Engineer: The target is a CYTH domain-containing protein from the Parcubacteria group.

Target sequence: MNANYGEYDKFQRGKNILRIRESNGKFLFTVKQPQSNELDAIEYETEISSSEEFEKALILMEYKPIVEIQKIRRKAKFNDFEICLDEVKGLGSFIEVEKITEDDDANRVQDELFGFLKNIGVDEKDRVLQGYDTLIYLKQK

Starting minibinder: MSYRLYLRRASGGRVRVAVLVPVEPEPPSDDDDSPAARRARAFLEEPPSGPVELTLEELRAVVRVLRRR

Analyst: All structures and binding effects here are computed from modelled interfaces, not measured.

Engineer: The first trial is p.Leu59Phe, in the binder's third helix, where leucine rests against target Phe78, Phe116 and Ile120. What happens?

Analyst: The modelled interface holds level, so the starting design remains the current lead. Phenylalanine keeps those partners and reaches target Ala76, Lys77 and Ile83. The pocket seems to accept a larger hydrophobe without rewarding it.

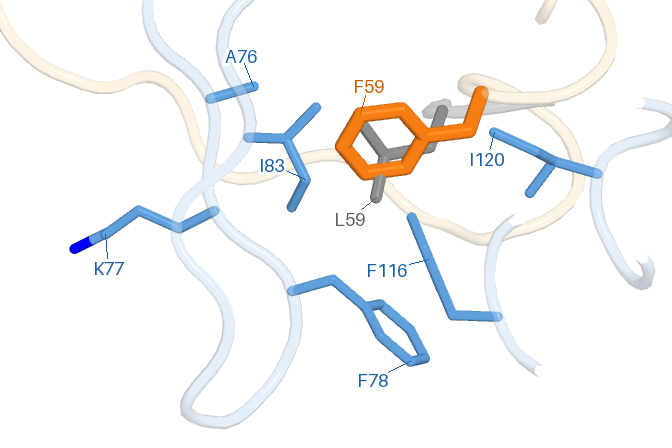
Binder p.Leu59Phe beside target Phe78, Phe116 and Ile120, with the old side chain gray, the new one orange and target residues blue. The close-ups each come from a single predicted structure, whose polar contacts are dashed; a bond that most other predictions lack is treated as absent in the text.

Engineer: What about p.Pro48Ile + p.Leu56Pro + p.Leu59Phe + p.Arg60Phe? Loop residue Pro48 touches target Arg74. In the third helix, Leu56 joins Leu59 against target Phe78 and Phe116, while Arg60 hydrogen-bonds to target Asn119.

Analyst: It is far inferior by the score, and no reliable pose emerges. Phe59 is tolerated alone, so suspicion falls on the others: proline may disturb the helix, and Phe60 cannot make arginine's hydrogen bonds.

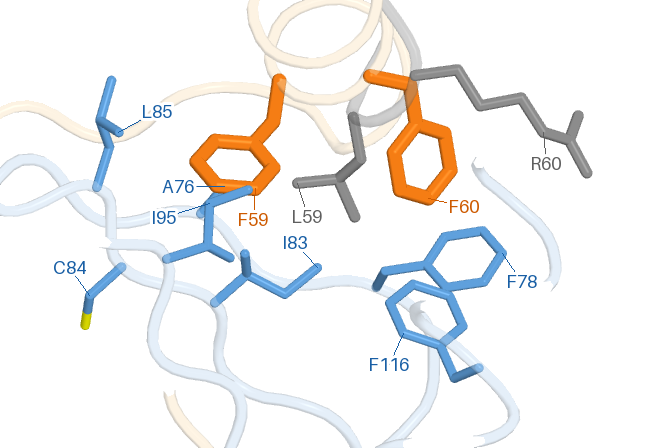
Binder p.Leu59Phe + p.Arg60Phe near target Phe78, Ile83 and Phe116.

Engineer: Next is p.Arg16Tyr + p.Leu44Ala + p.Glu45Pro + p.Leu59Arg. Strand residue Arg16 forms salt bridges with target Glu43 and Glu98. In the second helix, Leu44's backbone bonds to target Arg74, which Glu45 grazes. Leu59 fills its hydrophobic pocket.

Analyst: The modelled interface deteriorates sharply, with no trustworthy placement of the binder. Removing salt bridges, putting proline in a helix and burying a charge are all plausible causes.

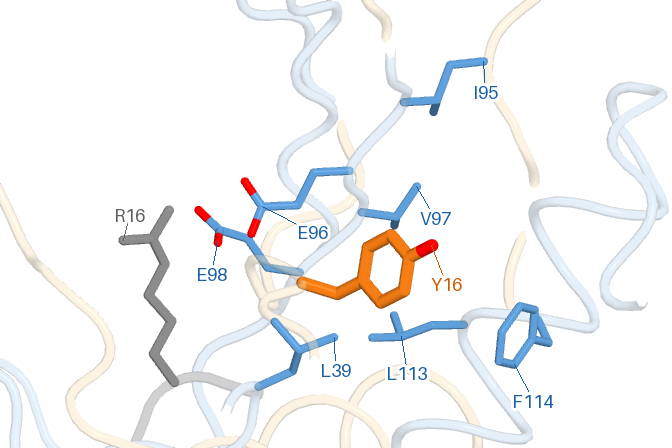
Binder p.Arg16Tyr, laid onto the earlier design's pose, near target Leu39, Glu96 and Glu98.

Engineer: And p.Leu5Glu? That first-helix leucine has no consistent target contact.

Analyst: The modelled interface improves, and this becomes the current lead. Glu5 has no stable partner either, but binder Ser11 now meets target Tyr44, and binder Val15 meets target Asp40. The effect looks indirect, perhaps through how the first helix settles.

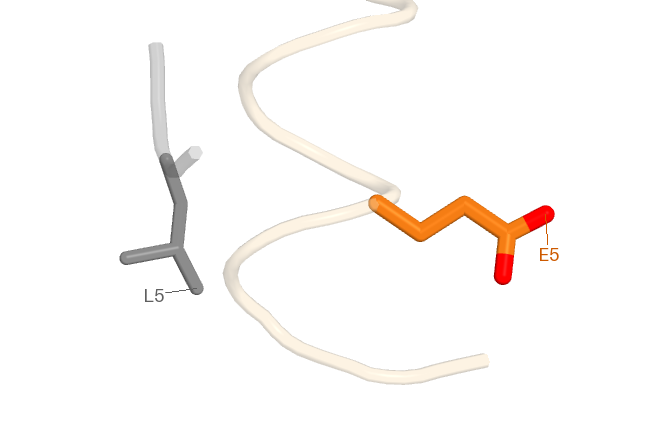
Binder p.Leu5Glu, with the old binder laid onto the new pose and no target residue close enough to draw.

Engineer: With Glu5 carried forward, consider p.Pro22Ala + p.Glu24Asp + p.Leu44Phe + p.Leu54Arg. Pro22 ends the strand against target Phe94, Asp126 and Val128, and Glu24 lies near that like-charged aspartate. Leu44 bonds to target Arg74, while loop residue Leu54 touches target Ala76 and pairs backbones with Lys77.

Analyst: This is predicted to diminish binding greatly. Phe44 spreads over the target from Arg74 to Leu85, and Ala22 and Asp24 gain backbone bonds, but Arg54 loses its hold. That lost anchor may outweigh the gains, though it is not isolated.

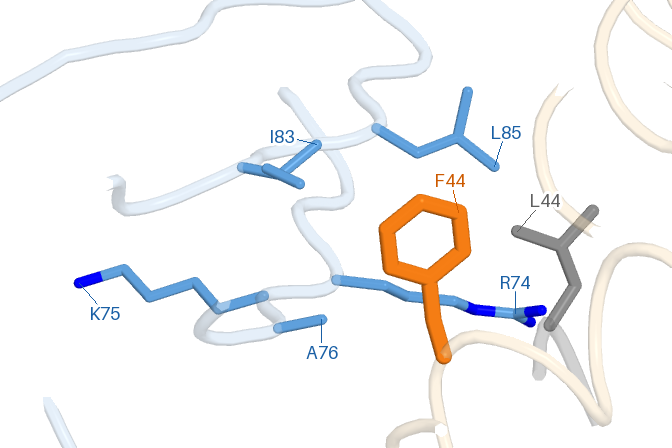
Binder p.Leu44Phe near target Arg74, Ala76 and Leu85, with the old binder laid onto the new pose.

Engineer: How does p.Arg14Leu fare? The arginine sits just before the strand, against target Ile100.

Analyst: It is about equal by the score and is not kept. Leucine still touches Ile100 and adds target Glu102, suggesting that positive charge is dispensable here.

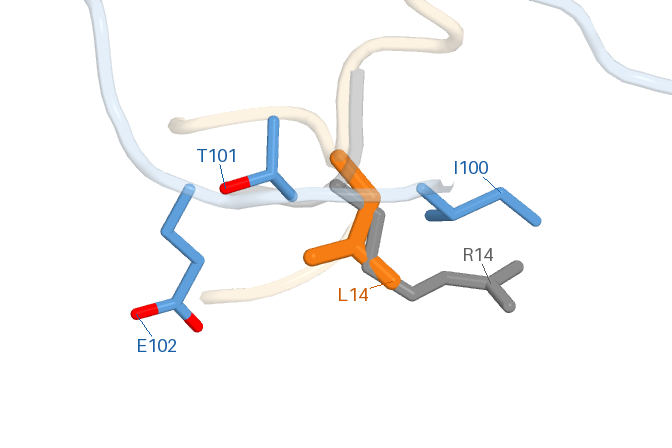
Binder p.Arg14Leu beside target Ile100 and Glu102.

Engineer: Now p.Arg4Leu + p.Pro22Leu + p.Arg60Val + p.Arg67Tyr. Arg4, in the first helix, brushes target Gly14, and Pro22 lies on target Phe94, Asp126 and Val128. Third-helix residues Arg60 and Arg67 hydrogen-bond to target Asn119 and Gly121, respectively.

Analyst: The variant is markedly inferior by the score. Tyr67 gains hydrogen bonds to target Asp123 and Asp126, but Leu22 leaves Val128, and Val60 only touches target Ile120. Losing the Asn119 bonds may contribute.

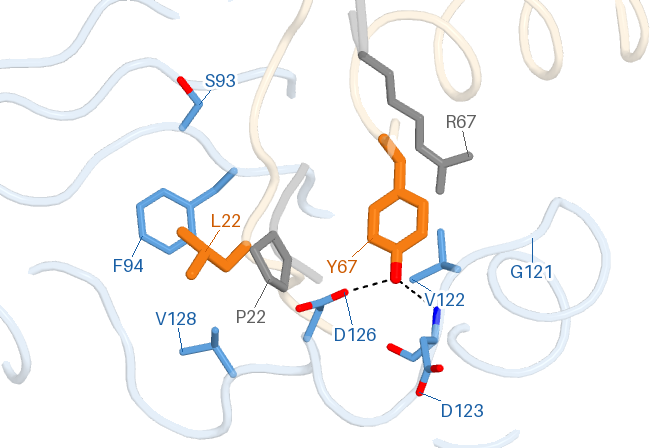
Binder p.Arg67Tyr + p.Pro22Leu near target Phe94, Asp123 and Asp126, with the old binder laid onto the new pose.

Engineer: What does p.Phe43Asp do? This second-helix ring lies against target Arg74, Lys75 and Leu85, and its backbone bonds to Arg74.

Analyst: On its own, it is predicted to diminish binding severely. Aspartate keeps no lasting contact, despite the basic residues nearby. That patch probably needs a broad nonpolar surface against Leu85 and the aliphatic stems of arginine and lysine.

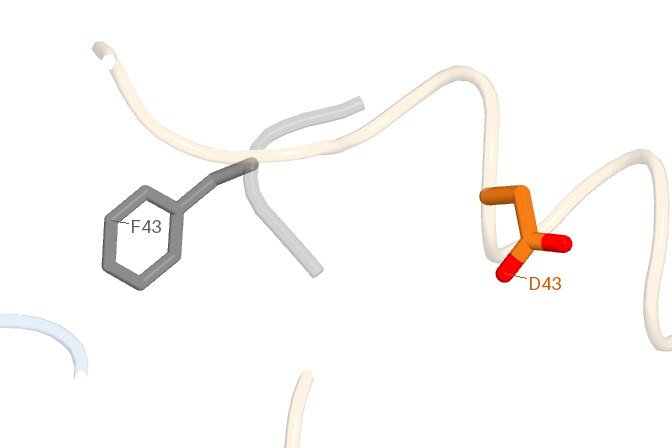
Binder p.Phe43Asp, with the old binder laid onto the new pose and no target residue within drawing range.

Engineer: Take p.Arg8Tyr + p.Val15Gly + p.Val21Thr + p.Gly50Gln. First-helix Arg8 has no regular partner, and loop residue Gly50 skims target Lys75. On the strand, Val15 touches target Asp40 and Ala41, and Val21 touches target Phe114, Val122 and Asp126.

Analyst: The modelled interface deteriorates badly. Both strand positions keep their backbone bonds but lose those side-chain contacts, with Thr21 resting on target Ile95 instead. Glycine may loosen the strand, and a hydroxyl may suit the hydrophobic site poorly.

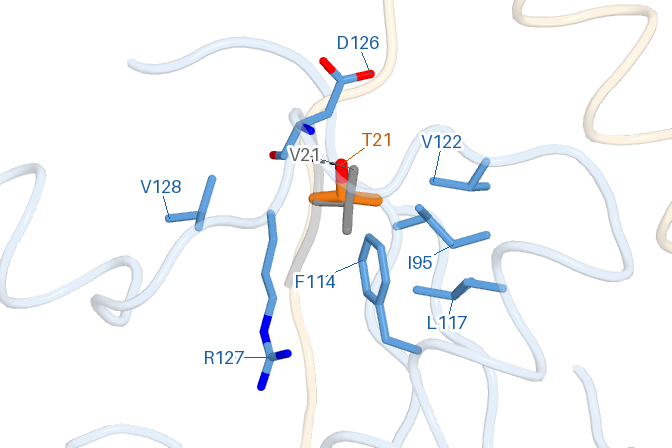
Binder p.Val21Thr near target Ile95, Phe114 and Val122.

Engineer: Then comes p.Arg8Tyr + p.Val17Ile + p.Val23Ile + p.Arg60Gln. Arg8 is again without a partner. Strand residue Val17 contacts target Thr101, Val109 and Gln110, loop residue Val23 covers target Ser93, Phe94 and Ile95, and Arg60 bonds to target Asn119.

Analyst: By the score, it is far inferior. Ile17 adds target Asp40 and Ala106, Ile23 stays on Phe94 and Ile95, and Gln60 retains the bond to Asn119's backbone but not its side chain. Binder Ser11 also leaves target Tyr44. These modest shifts do not clearly explain so large a drop.

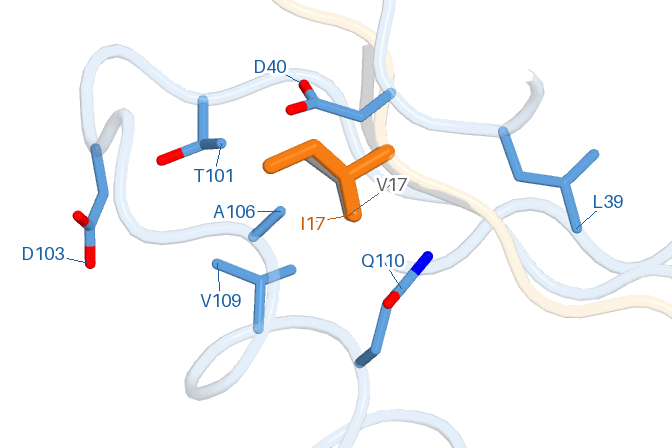
Binder p.Val17Ile among target Asp40, Ala106, Val109 and Gln110.

Engineer: What of p.Leu44Glu + p.Leu56Ile + p.Arg60Gly + p.Arg69Ala? Leu44 bonds to target Arg74, Leu56 touches target Phe78 and Phe116, Arg60 holds target Asn119, and terminal Arg69 has no steady partner.

Analyst: A large loss of binding is predicted. Glu44 keeps the backbone bond and Ile56 extends to target Asn119 and Ile120, but Gly60 hardly reaches the target. Glycine could both weaken the helix and sacrifice useful hydrogen bonds, although its share is uncertain.

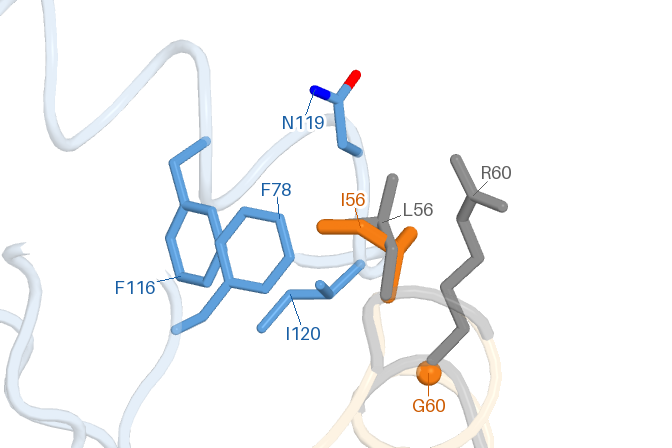
Binder p.Leu56Ile + p.Arg60Gly facing target Phe78, Phe116, Asn119 and Ile120.

Engineer: And p.Val21Ala alone? The valine touches target Phe114, Val122 and Asp126 and pairs backbones with Ile95.

Analyst: The modelled interface is essentially unchanged, and the current lead stands. Alanine loses Val122 but keeps the rest. Backbone pairing seems to matter more than bulk here, so lost bulk at this position is unlikely to explain the Thr21 variant's decline.

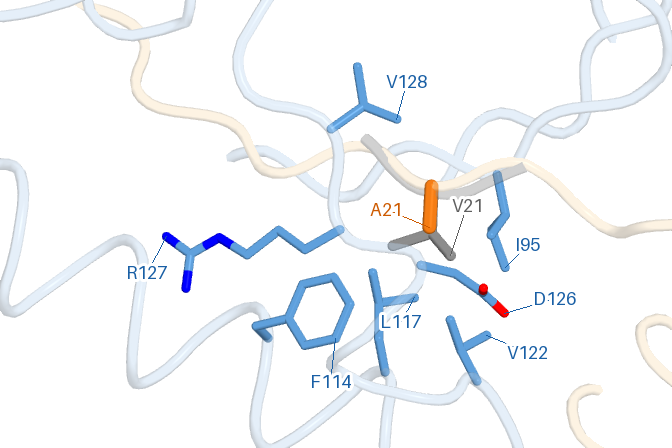
Binder p.Val21Ala near target Ile95, Phe114 and Asp126.

Engineer: How about p.Pro22Ala by itself, replacing the ring against target Phe94, Asp126 and Val128?

Analyst: Predicted binding hardly moves, so proline stays. Alanine retains Phe94 and gains a backbone bond to Asp126, plausibly through the amide hydrogen that proline lacks, which may offset the lost packing. The earlier setback involving Ala22 therefore probably arises from its companions.

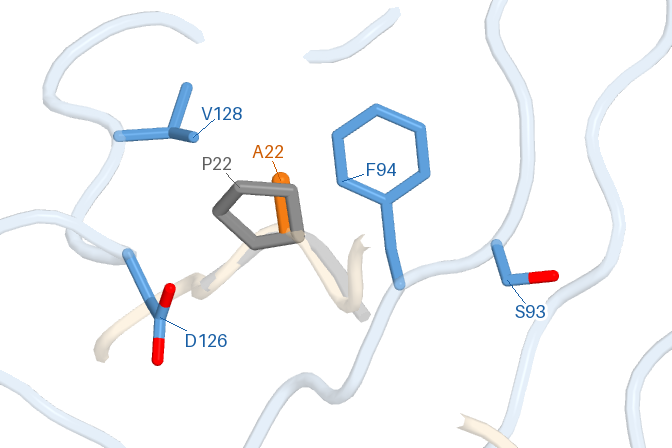
Binder p.Pro22Ala beside target Phe94, Asp126 and Val128.

Engineer: Next, p.Arg69Gln changes the binder's tail, which has no persistent target contact.

Analyst: It is comparable by the score and is not adopted. Glutamine finds no partner either, as expected of a position that contributes little.

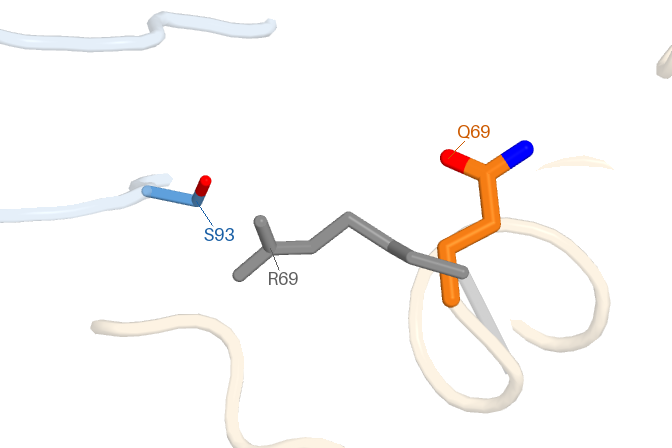
Binder p.Arg69Gln with target Ser93.

Engineer: Consider p.Arg14Glu + p.Val15Thr + p.Val23Ile + p.Glu24His, at both ends of the strand. Arg14 touches target Ile100, Val15 touches target Asp40 and Ala41, Val23 covers target Ser93 to Ile95, and Glu24 sits near target Asp126.

Analyst: Together they are predicted to boost binding, and all four join the current lead. His24 replaces a like-charge pairing with a hydrogen bond to Asp126, and Glu14 pairs backbones with target Glu43. Thr15 keeps its backbone bond to target Thr101 while shedding the valine's packing, and Ile23 preserves its contacts. Relieved repulsion and longer strand pairing could explain the gain, but no single substitution can be credited.

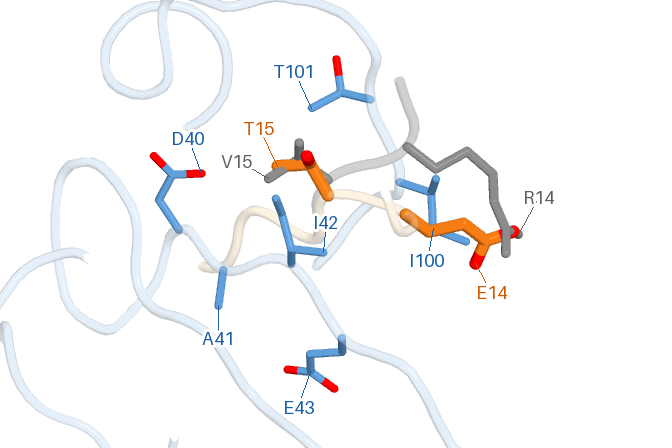
Binder p.Val15Thr + p.Arg14Glu near target Asp40, Glu43, Ile100 and Thr101.

Engineer: On that design, what about p.Ser11Leu + p.Val17Trp + p.Val19Met + p.Val52Tyr? First-helix Ser11 grazes target Ile42. Strand residues Val17 and Val19 face the target helix running from Ala106 to Leu117, and loop residue Val52 pairs backbones with target Lys75 and Lys77.

Analyst: The modelled interface deteriorates substantially. Leu11 gains target Tyr44, Met19 adds target Arg127 and Tyr52 keeps its pairing. However, Trp17 loses target Thr101 and Gln110, and the bonds from binder Ala18 to Gln110 and binder His24 to target Asp126 vanish. The bulkier side chains may push the strand out of place.

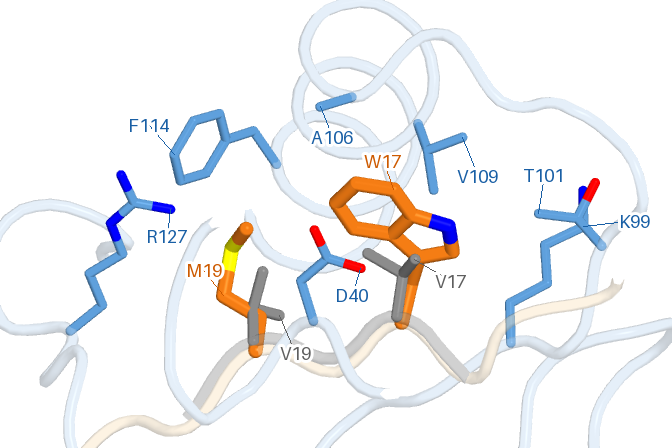
Binder p.Val17Trp + p.Val19Met near target Ala106, Val109, Phe114 and Arg127.

Engineer: And p.Glu14Arg + p.Leu20Pro + p.Pro22Glu + p.His24Glu? Glu14 pairs with target Glu43, mid-strand Leu20 contacts target Phe94, Glu96, Val128 and Tyr132, and Pro22 and His24 both meet target Asp126.

Analyst: This is inferior by the score. Arg14 loses the Glu43 pairing, Pro20 gives up Phe94 and Tyr132, and Glu24 has no stable partner. Glu22 gains a backbone bond to Asp126 but brings another negative charge near it. Poorer packing and repulsion may both contribute.

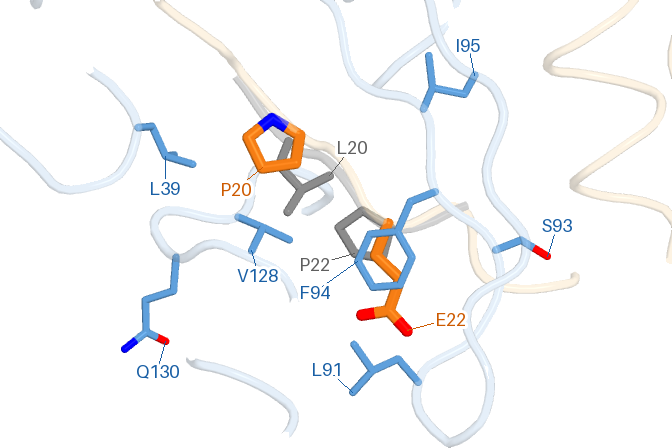
Binder p.Leu20Pro + p.Pro22Glu near target Leu39, Phe94 and Val128.

Engineer: Which design is best overall?

Analyst: The one carrying p.Leu5Glu + p.Arg14Glu + p.Val15Thr + p.Val23Ile + p.Glu24His. It is far superior to the start by the score, with a confidently modelled interface.

Final sequence: MSYREYLRRASGGETRVAVLVPIHPEPPSDDDDSPAARRARAFLEEPPSGPVELTLEELRAVVRVLRRR

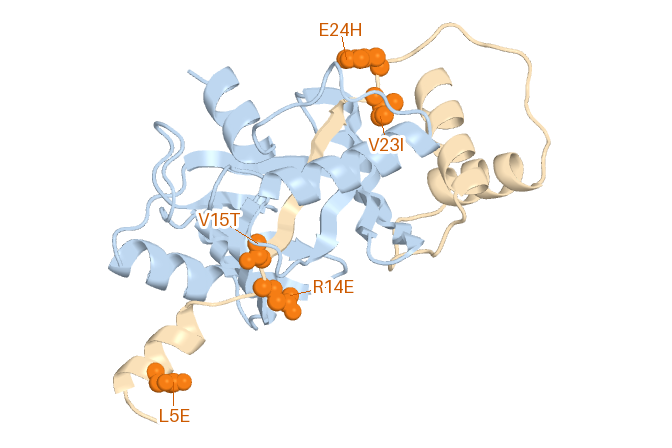
The whole final complex, with the target pale blue, the binder pale orange and side chains that differ from the start as orange spheres.

Engineer: So what does this target want from a binder?

Analyst: The predictions favor a strand, binder residues 15 to 23, pairing backbones with target Ser93 through Thr101. It carries compact hydrophobes at 17, 19 and 21, leucine at 20, and Arg16 opposite target Glu98. Near target Asp126, they favor a neutral hydrogen-bonding residue such as His24 over an acid.

Elsewhere, they favor binder Phe43 against target Arg74, Lys75 and Leu85, backbone pairing from binder Val52 and Leu54, and hydrophobes at binder 56 and 59 against target Phe78 and Phe116. Binder Arg60 seems worth keeping for target Asn119, though it is never changed alone. Binder positions 14, 21, 22, 59 and 69 each tolerate some change, and glutamate is preferred to leucine at 5.

The clearest thing to avoid is aspartate at binder 43. With less certainty, since they appear only in combinations, the predictions also disfavor new prolines or glycines within the strand and helices, bulky side chains at 17 and 19, and charges at 54 or 59.